User: Which surface does this nanobody cover on its target, a Sediminicola histidine kinase, or possibly one domain of it?
Target: MKEVPHLNYIRELSGGDEVLEKKFIALIKNEFPIEKEIYLENLEDKKYKDTRQMVQKLKPKLNFLGLQEGYRLALRYEEDLQYEDPKLQKEFLEILERIESYINTL
Starting nanobody: QVQLQESGGGLVQAGGSLRLSCVASGREDDEGNAVWFRQAPGKERKFVAAITEDGNIYAESVKGRFTISRDNAKNTVHLQMNSLKPEDTAVYYCHSREGDDIGLYWGKGTQVTVSS

Predicted structure:
Amino acid sequence: MKEVPHLNYIRELSGGDEVLEKKFIALIKNEFPIEKEIYLENLEDKKYKDTRQMVQKLKPKLNFLGLQEGYRLALRYEEDLQYEDPKLQKEFLEILERIESYINTL
Amino acid sequence: QVQLQESGGGLVQAGGSLRLSCVASGREDDEGNAVWFRQAPGKERKFVAAITEDGNIYAESVKGRFTISRDNAKNTVHLQMNSLKPEDTAVYYCHSREGDDIGLYWGKGTQVTVSS
């Protein structure tokens, strides 16, 4: 079963304020592509400490977009990377691709 | 289990300042996200400010007057409130959400009363 991103939490935080909602969305849309690119570069270069830092930076966006299973996977991936084990990289990339596709529709 | 405790509220004259603190316990990570809400008497809880890894977000009614900040070493988030107005009178709540089944975390709130 594939978890899908959504705006339910952002809308709850915004309380019906469309300007505030748009600010949350814009923050994600502006920062996520840069963070994804840096993450991929670090992973390709096997810089696992830097890769882990990017997972930490990307992780809150999973929370904002309601990806609960993805957030739990990111916590585990973060721990694995501390030990230089990128075994969850494929699964994490699938999450990032899903986020990218979703935020492009916003 | 995360527990949030707000402090720093009180009675202050209009134009004055207060500094609220929110201490998180039961969690060892520095998630980076924290949110302040406020609830005036008879009204719904409203967003005040959020601190995120990518920047801070403020409600328009407090922008330029309130500053949210984080002290990760003490697991504490602060809300510096300057140029306070009577309409800022409310119970202020700290809020945090972790992704999975942990759910939504709210503190007990701290009362801020701004007199004219």

Model: The site is a helical face with hydrophobic side chains among charged ones. All structures and outcomes here are computed, so binding is predicted and never measured. Numbering runs sequentially along each chain, without an antibody scheme.

User: What does G99->T do in the binder's CDR3?

Model: The starting design has no reliable pose, so G99 has no assignable contacts. Predicted affinity decreases. The variant has no reliable pose either, leaving no contacts to explain why.

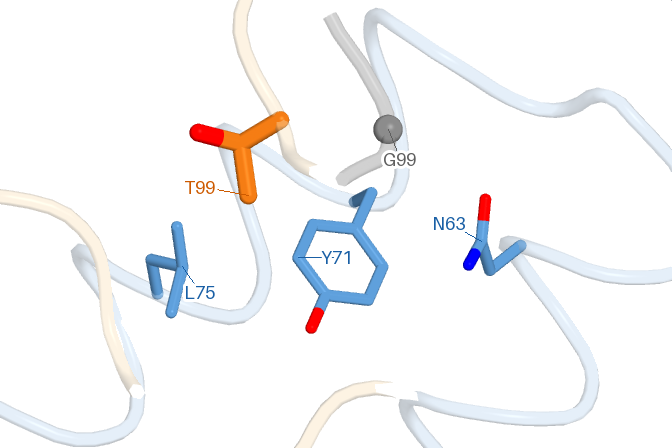
G99->T near target N63, Y71 and L75, with the old side chain gray, the new one orange and target residues blue. These views use one predicted model apiece and draw its polar contacts as dashes; the text follows the consensus of the predictions, so the two can differ.

User: And I102->P, in the same loop?

Model: I102 likewise has no known partner. This variant is more likely to bind, by the model, and becomes the current lead. A pose emerges, with P102 just grazing target Q68. With so little contact, proline may help by restricting the loop's shape.

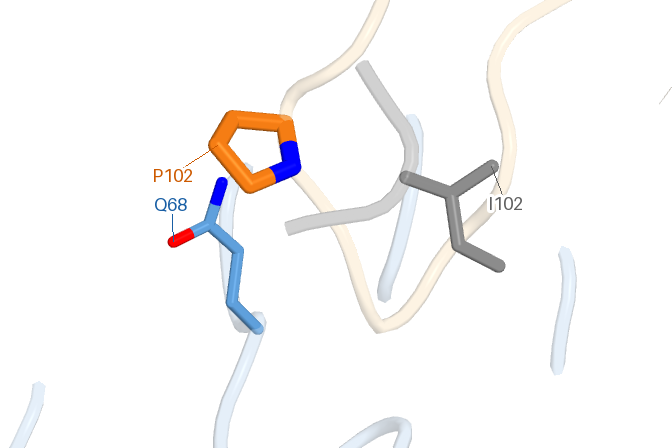
I102->P beside target Q68.

User: What about G99->T on this background?

Model: G99 now lies lightly against target N63, Q68 and Y71. Predicted affinity decreases sharply, and the pose becomes uncertain. Threonine branches at its beta carbon, next to the backbone, which may suit this loop poorly.

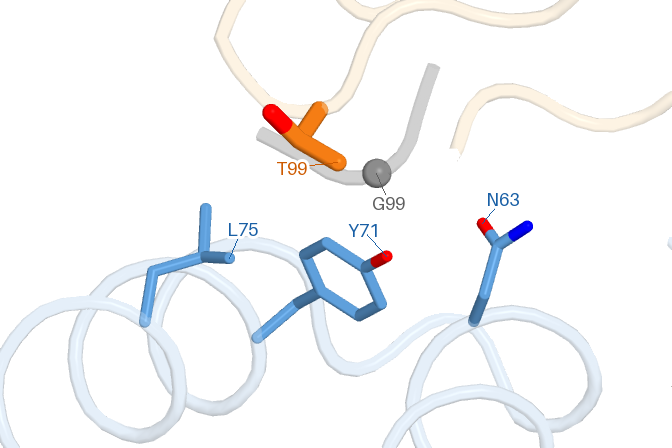
G99->T with target N63, Y71 and L75.

User: How does G99->R/D100->E fare?

Model: Beside G99's light contacts, D100 rests against target R72 and makes a backbone hydrogen bond to it. The variant is much less likely to bind, by the model, and has no dependable pose. Arginine adds positive charge near R72 and glutamate lengthens the acid, but their effects cannot be separated.

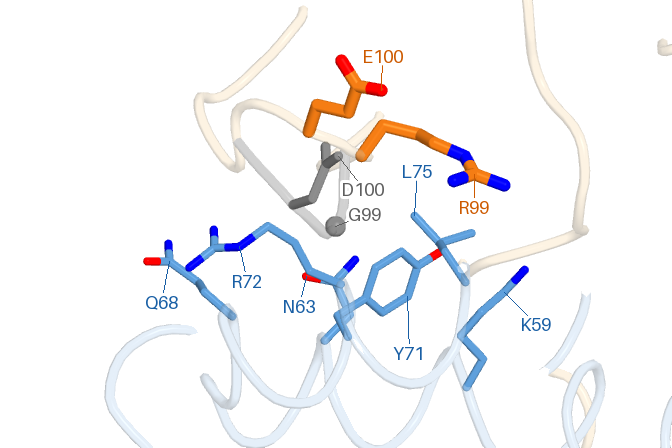
G99->R/D100->E among target K59, N63, Q68, Y71, R72 and L75.

User: In CDR2, what comes of T52->F/I57->W?

Model: T52 touches target L27 and F64, while I57 meets target K23 and F24. There is a large decrease in predicted affinity, and no clear pose. Two big rings may overcrowd this patch, though either could be responsible.

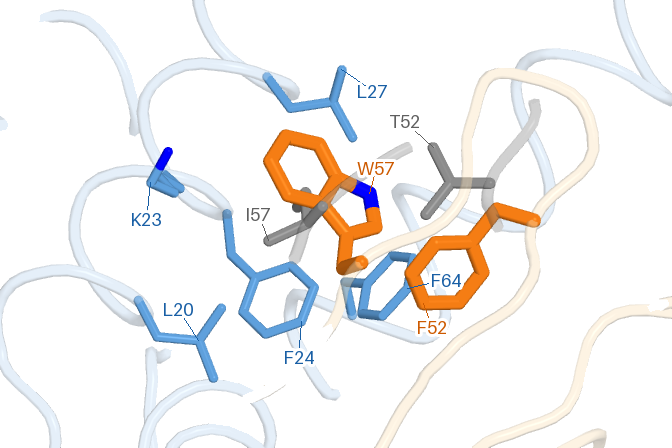
T52->F/I57->W with target L20, K23, F24, L27 and F64.

User: And I57->P/R97->L?

Model: I57 has those same partners, and CDR3's R97 lies against target Y9 and N63, with a backbone hydrogen bond to N63. By the model, this pair is far less likely to bind, and its placement is uncertain. Proline could distort the backbone, or leucine could lack arginine's reach.

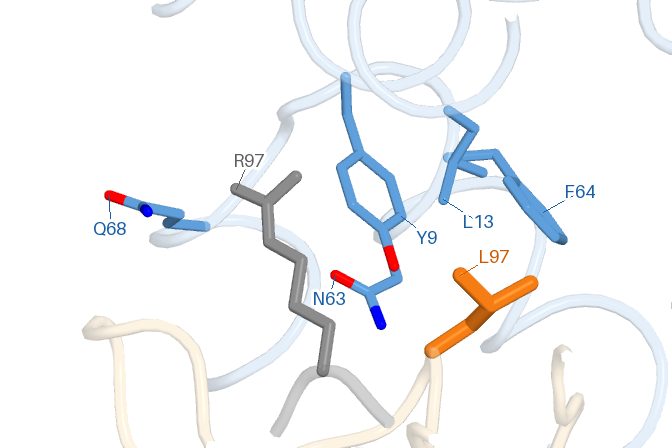
R97->L, one of the two replacements, with target Y9, L13, N63, F64 and Q68.

User: What does T52->L do?

Model: It replaces the threonine against target L27 and F64. Predicted affinity is about unchanged, so the current lead stays. Leucine touches the same pair, and binder E53 gains target K57, but binder D54 loses target L27, E31 and its salt bridge to K61. Gains and losses may cancel.

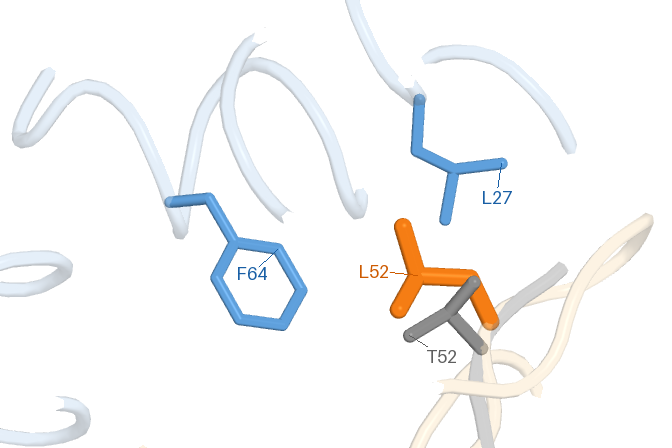
T52->L against target L27 and F64.

User: What about N33->D in CDR1?

Model: N33 sits against target F64. The variant is about as likely to bind, by the model, and is not kept. Aspartate, similar in shape, holds that contact, while binder R97 stops leaning on target N63. The added charge seems tolerated.

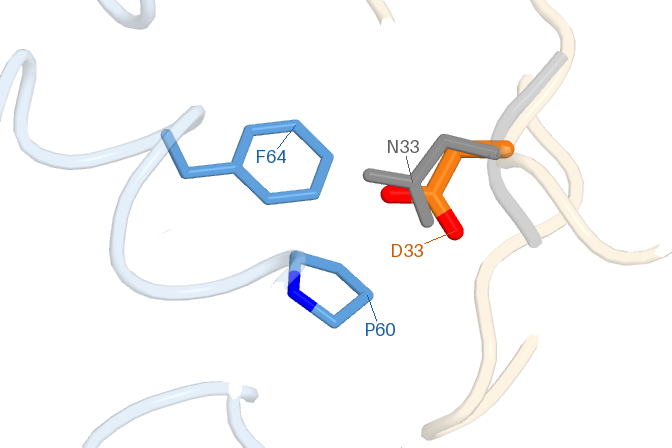
N33->D near target P60 and F64.

User: And G99->V?

Model: The glycine brushes target N63, Q68 and Y71. With valine, predicted affinity decreases and no trustworthy pose remains. Valine branches like threonine, so shape is a likelier problem than polarity.

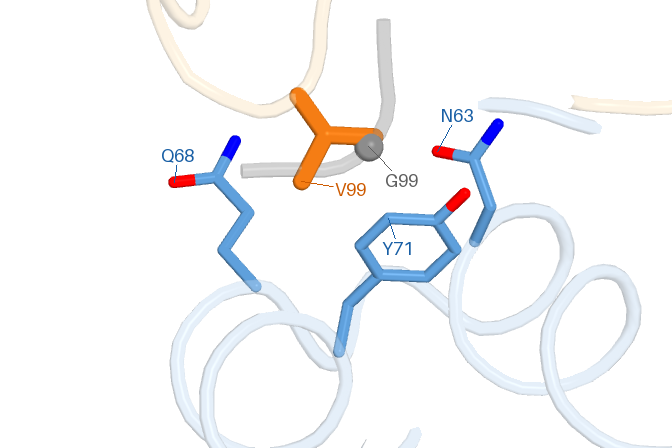
G99->V with target N63, Q68 and Y71.

User: How does I57->L compare?

Model: I57 contacts target K23 and F24. Predicted affinity decreases steeply, and the pose is unresolved. Leucine is the same size and similarly hydrophobic, which suggests that the position of the branch matters here.

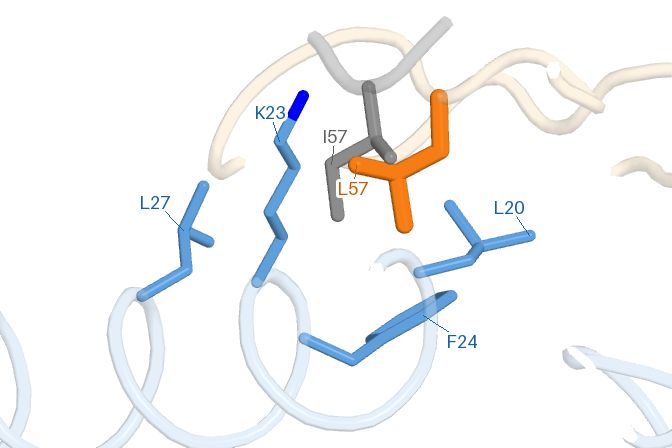
I57->L with target L20, K23, F24 and L27.

User: What happens with D54->E in CDR2?

Model: D54 touches target L27 and E31, sits near the like charges of target E31 and E35, and forms a salt bridge with K61. The variant is much less likely to bind, by the model, with no settled pose. A longer acid may press closer to those glutamates.

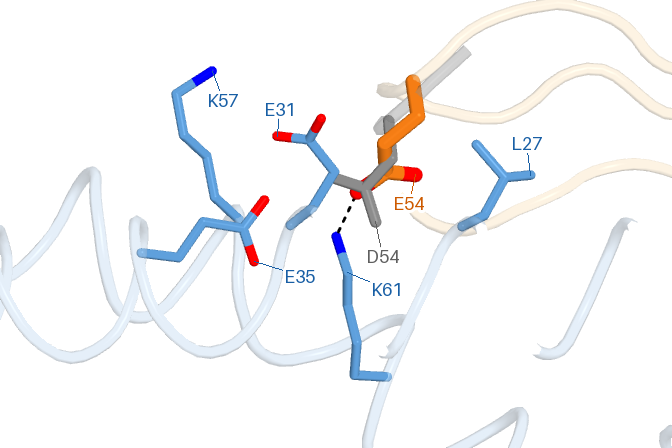
D54->E among target L27, E31, E35, K57 and K61.

User: And I57->L/G99->T together?

Model: I57 leans on target K23 and F24, and G99 skims target N63, Q68 and Y71. Predicted affinity decreases greatly, again without a reliable pose. Each replacement is unfavorable alone, and neither rescues the other.

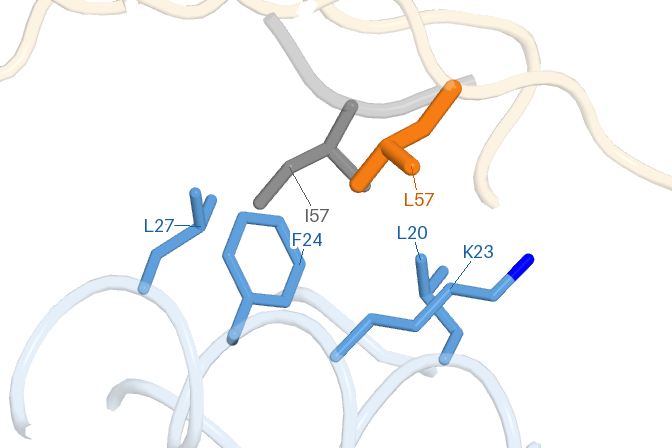
I57->L, one of the two replacements, beside target L20, K23, F24 and L27.

User: What about E53->F/L104->T?

Model: E53 in CDR2 only grazes target K57 and P60, and L104 in CDR3 rests on target Y9. Predicted affinity increases, and both replacements enter the current lead. F53 lies against K57, T104 has no consistent partner, and binder D54 loses target L27, E31 and K61. Trading an acid for a ring near target glutamates could help, but neither replacement is tested alone.

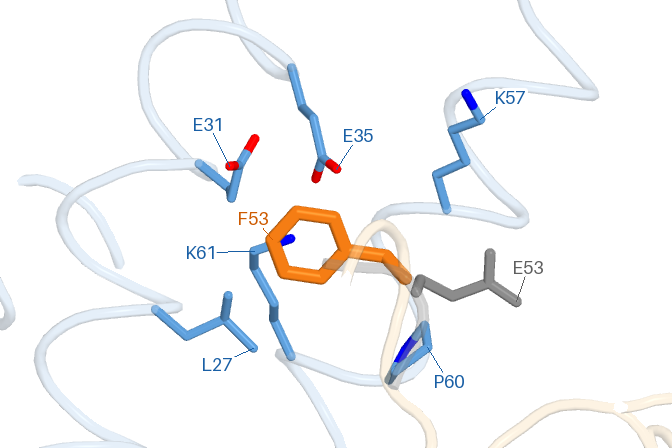
E53->F, one of the two replacements, with target L27, E31, E35, K57, P60 and K61.

User: What does R97->F do?

Model: R97 contacts target Y9 and keeps its backbone hydrogen bond to target N63. By the model, the variant is far less likely to bind, and it has no firm pose. As with leucine, a hydrophobic substitute may lack the reach or charge this spot prefers, with target E12 nearby.

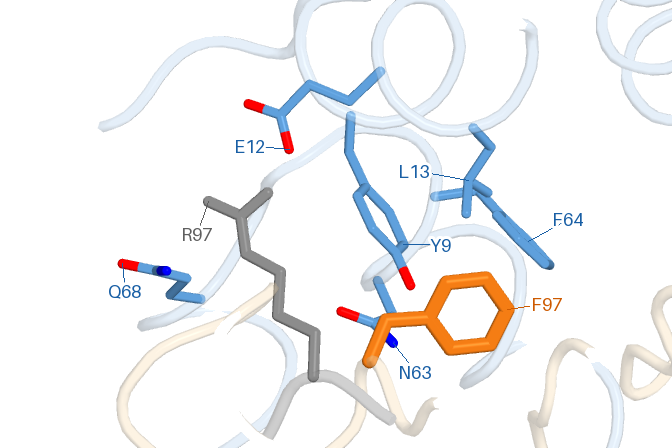
R97->F with target Y9, E12, L13, N63, F64 and Q68.

User: And T52->I?

Model: T52 still touches target L27 and F64. Predicted affinity increases strongly, making this the current lead. I52 adds target F24, and binder F53 leaves target K57 and gains I28, P60 and F64. Binder N33 loses F64, and binder Y58 loses a backbone hydrogen bond to target K23. Isoleucine keeps threonine's beta branch while adding hydrophobic surface, which may seat the loop better. Leucine, tested on an earlier lead, lacks that branch.

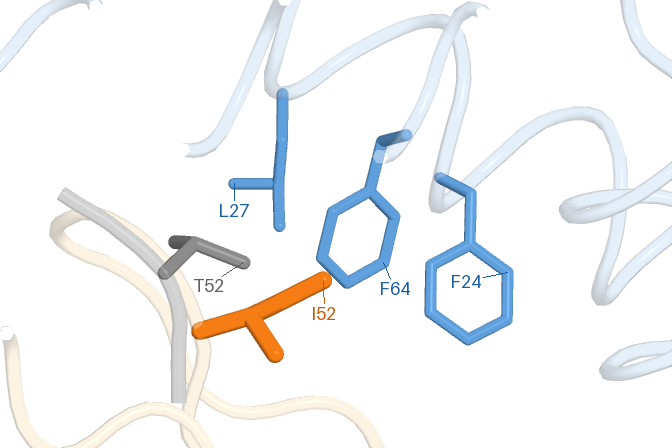
T52->I against target F24, L27 and F64.

User: How does F53->V fare?

Model: F53 now spans target L27, I28, P60, K61 and F64. The variant is less likely to bind, by the model. Valine reaches only target K57, and binder D54 leaves target E31. Binder G55 and Y58 gain backbone hydrogen bonds, and R97 a salt bridge to target E12, but these apparently cannot replace the ring's broad coverage.

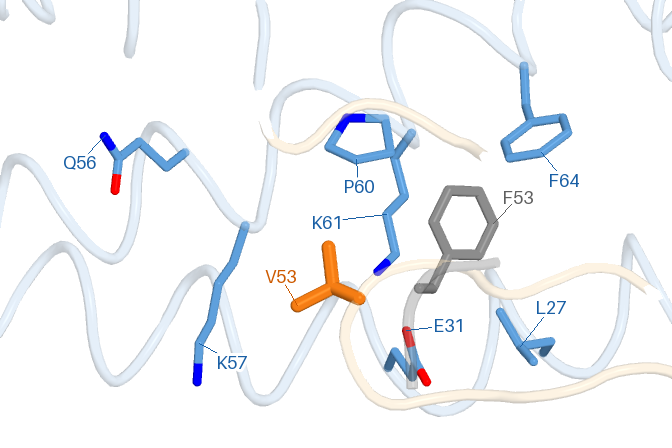
F53->V with target L27, E31, Q56, K57, P60, K61 and F64.

User: What about G99->L?

Model: In the current lead, G99 makes a backbone hydrogen bond to target Y71. Predicted affinity holds roughly steady, and glycine stays. Leucine lies against Y71 instead, and binder Y58 regains its bond to target K23. Branching farther from the backbone may make leucine acceptable, although the background also differs from the threonine and valine variants.

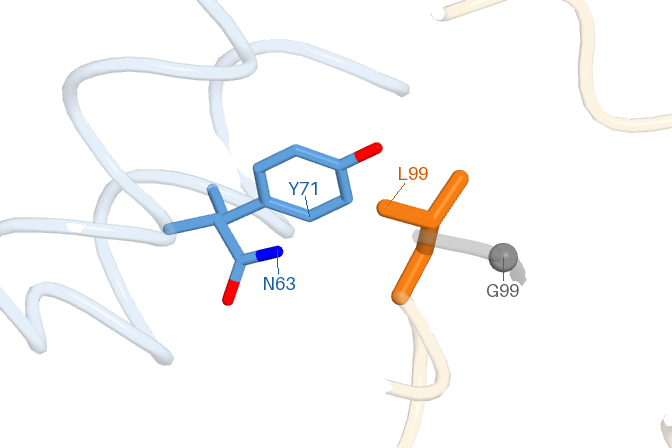
G99->L beside target N63 and Y71.

User: And E31->D in the binder's CDR1?

Model: Binder E31 touches target Q56 and P60. This variant is about equally likely to bind, by the model, and is not carried forward. D31 keeps P60 and hydrogen-bonds to target N63, while binder D29 gains a salt bridge to target K59 and a hydrogen bond to Y71. Binder A50 loses target F24, and D54 its bond to target E31, so the exchange seems to balance.

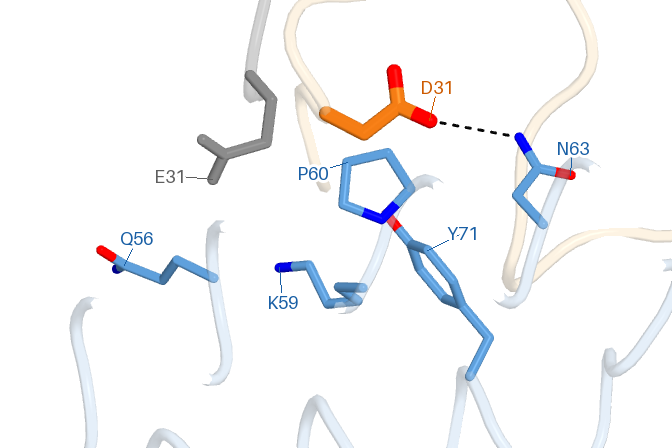
Binder E31->D with target Q56, K59, P60, N63 and Y71.

User: What does I57->E do?

Model: I57 now covers target K23, F24 and L27. Predicted affinity decreases. Glutamate keeps all three and forms a salt bridge with K23, but binder A50 loses F24 and I52 loses L27, among other shifts. A charge probably fits this hydrophobic patch less well than isoleucine, even with a partner.

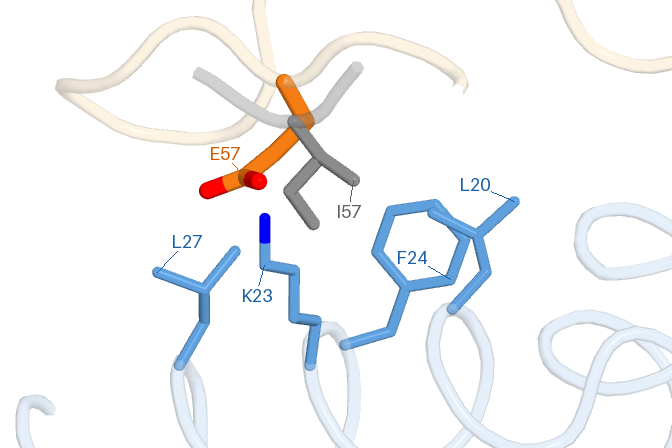
I57->E with target L20, K23, F24 and L27.

User: Which design is best overall, and what does this target want?

Model: The best carries T52->I/E53->F/I102->P/L104->T. It has a confidently modelled interface and is far more likely to bind than the start, by the model.
Its sequence: QVQLQESGGGLVQAGGSLRLSCVASGREDDEGNAVWFRQAPGKERKFVAAIIFDGNIYAESVKGRFTISRDNAKNTVHLQMNSLKPEDTAVYYCHSREGDDPGTYWGKGTQVTVSS

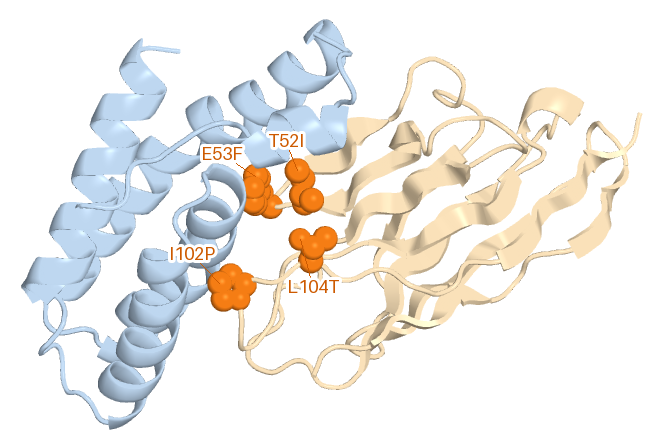
The whole final complex, with the target pale blue, the binder pale orange and side chains that differ from the start as orange spheres.

The predictions favor a hydrophobic CDR2 over target F24, L27, I28, P60 and F64, with isoleucine at binder positions 52 and 57 and a broad aromatic ring at 53. Binder V35, F37 and F47 extend that cover to target L13 and L20, though they are untested. In CDR3, the model prefers arginine at 97 against target Y9 and N63, glycine or possibly leucine at 99 by target Y71, and proline at 102 by target Q68 and R72. Binder position 54 does better with the shorter acid, which pairs with target K57 in the final design.

The predictions argue against beta branching at binder position 99, a hydrophobic substitute at 97, valine at 53, and leucine or glutamate at 57. They favor a close hydrophobic fit over an extra salt bridge that disturbs it.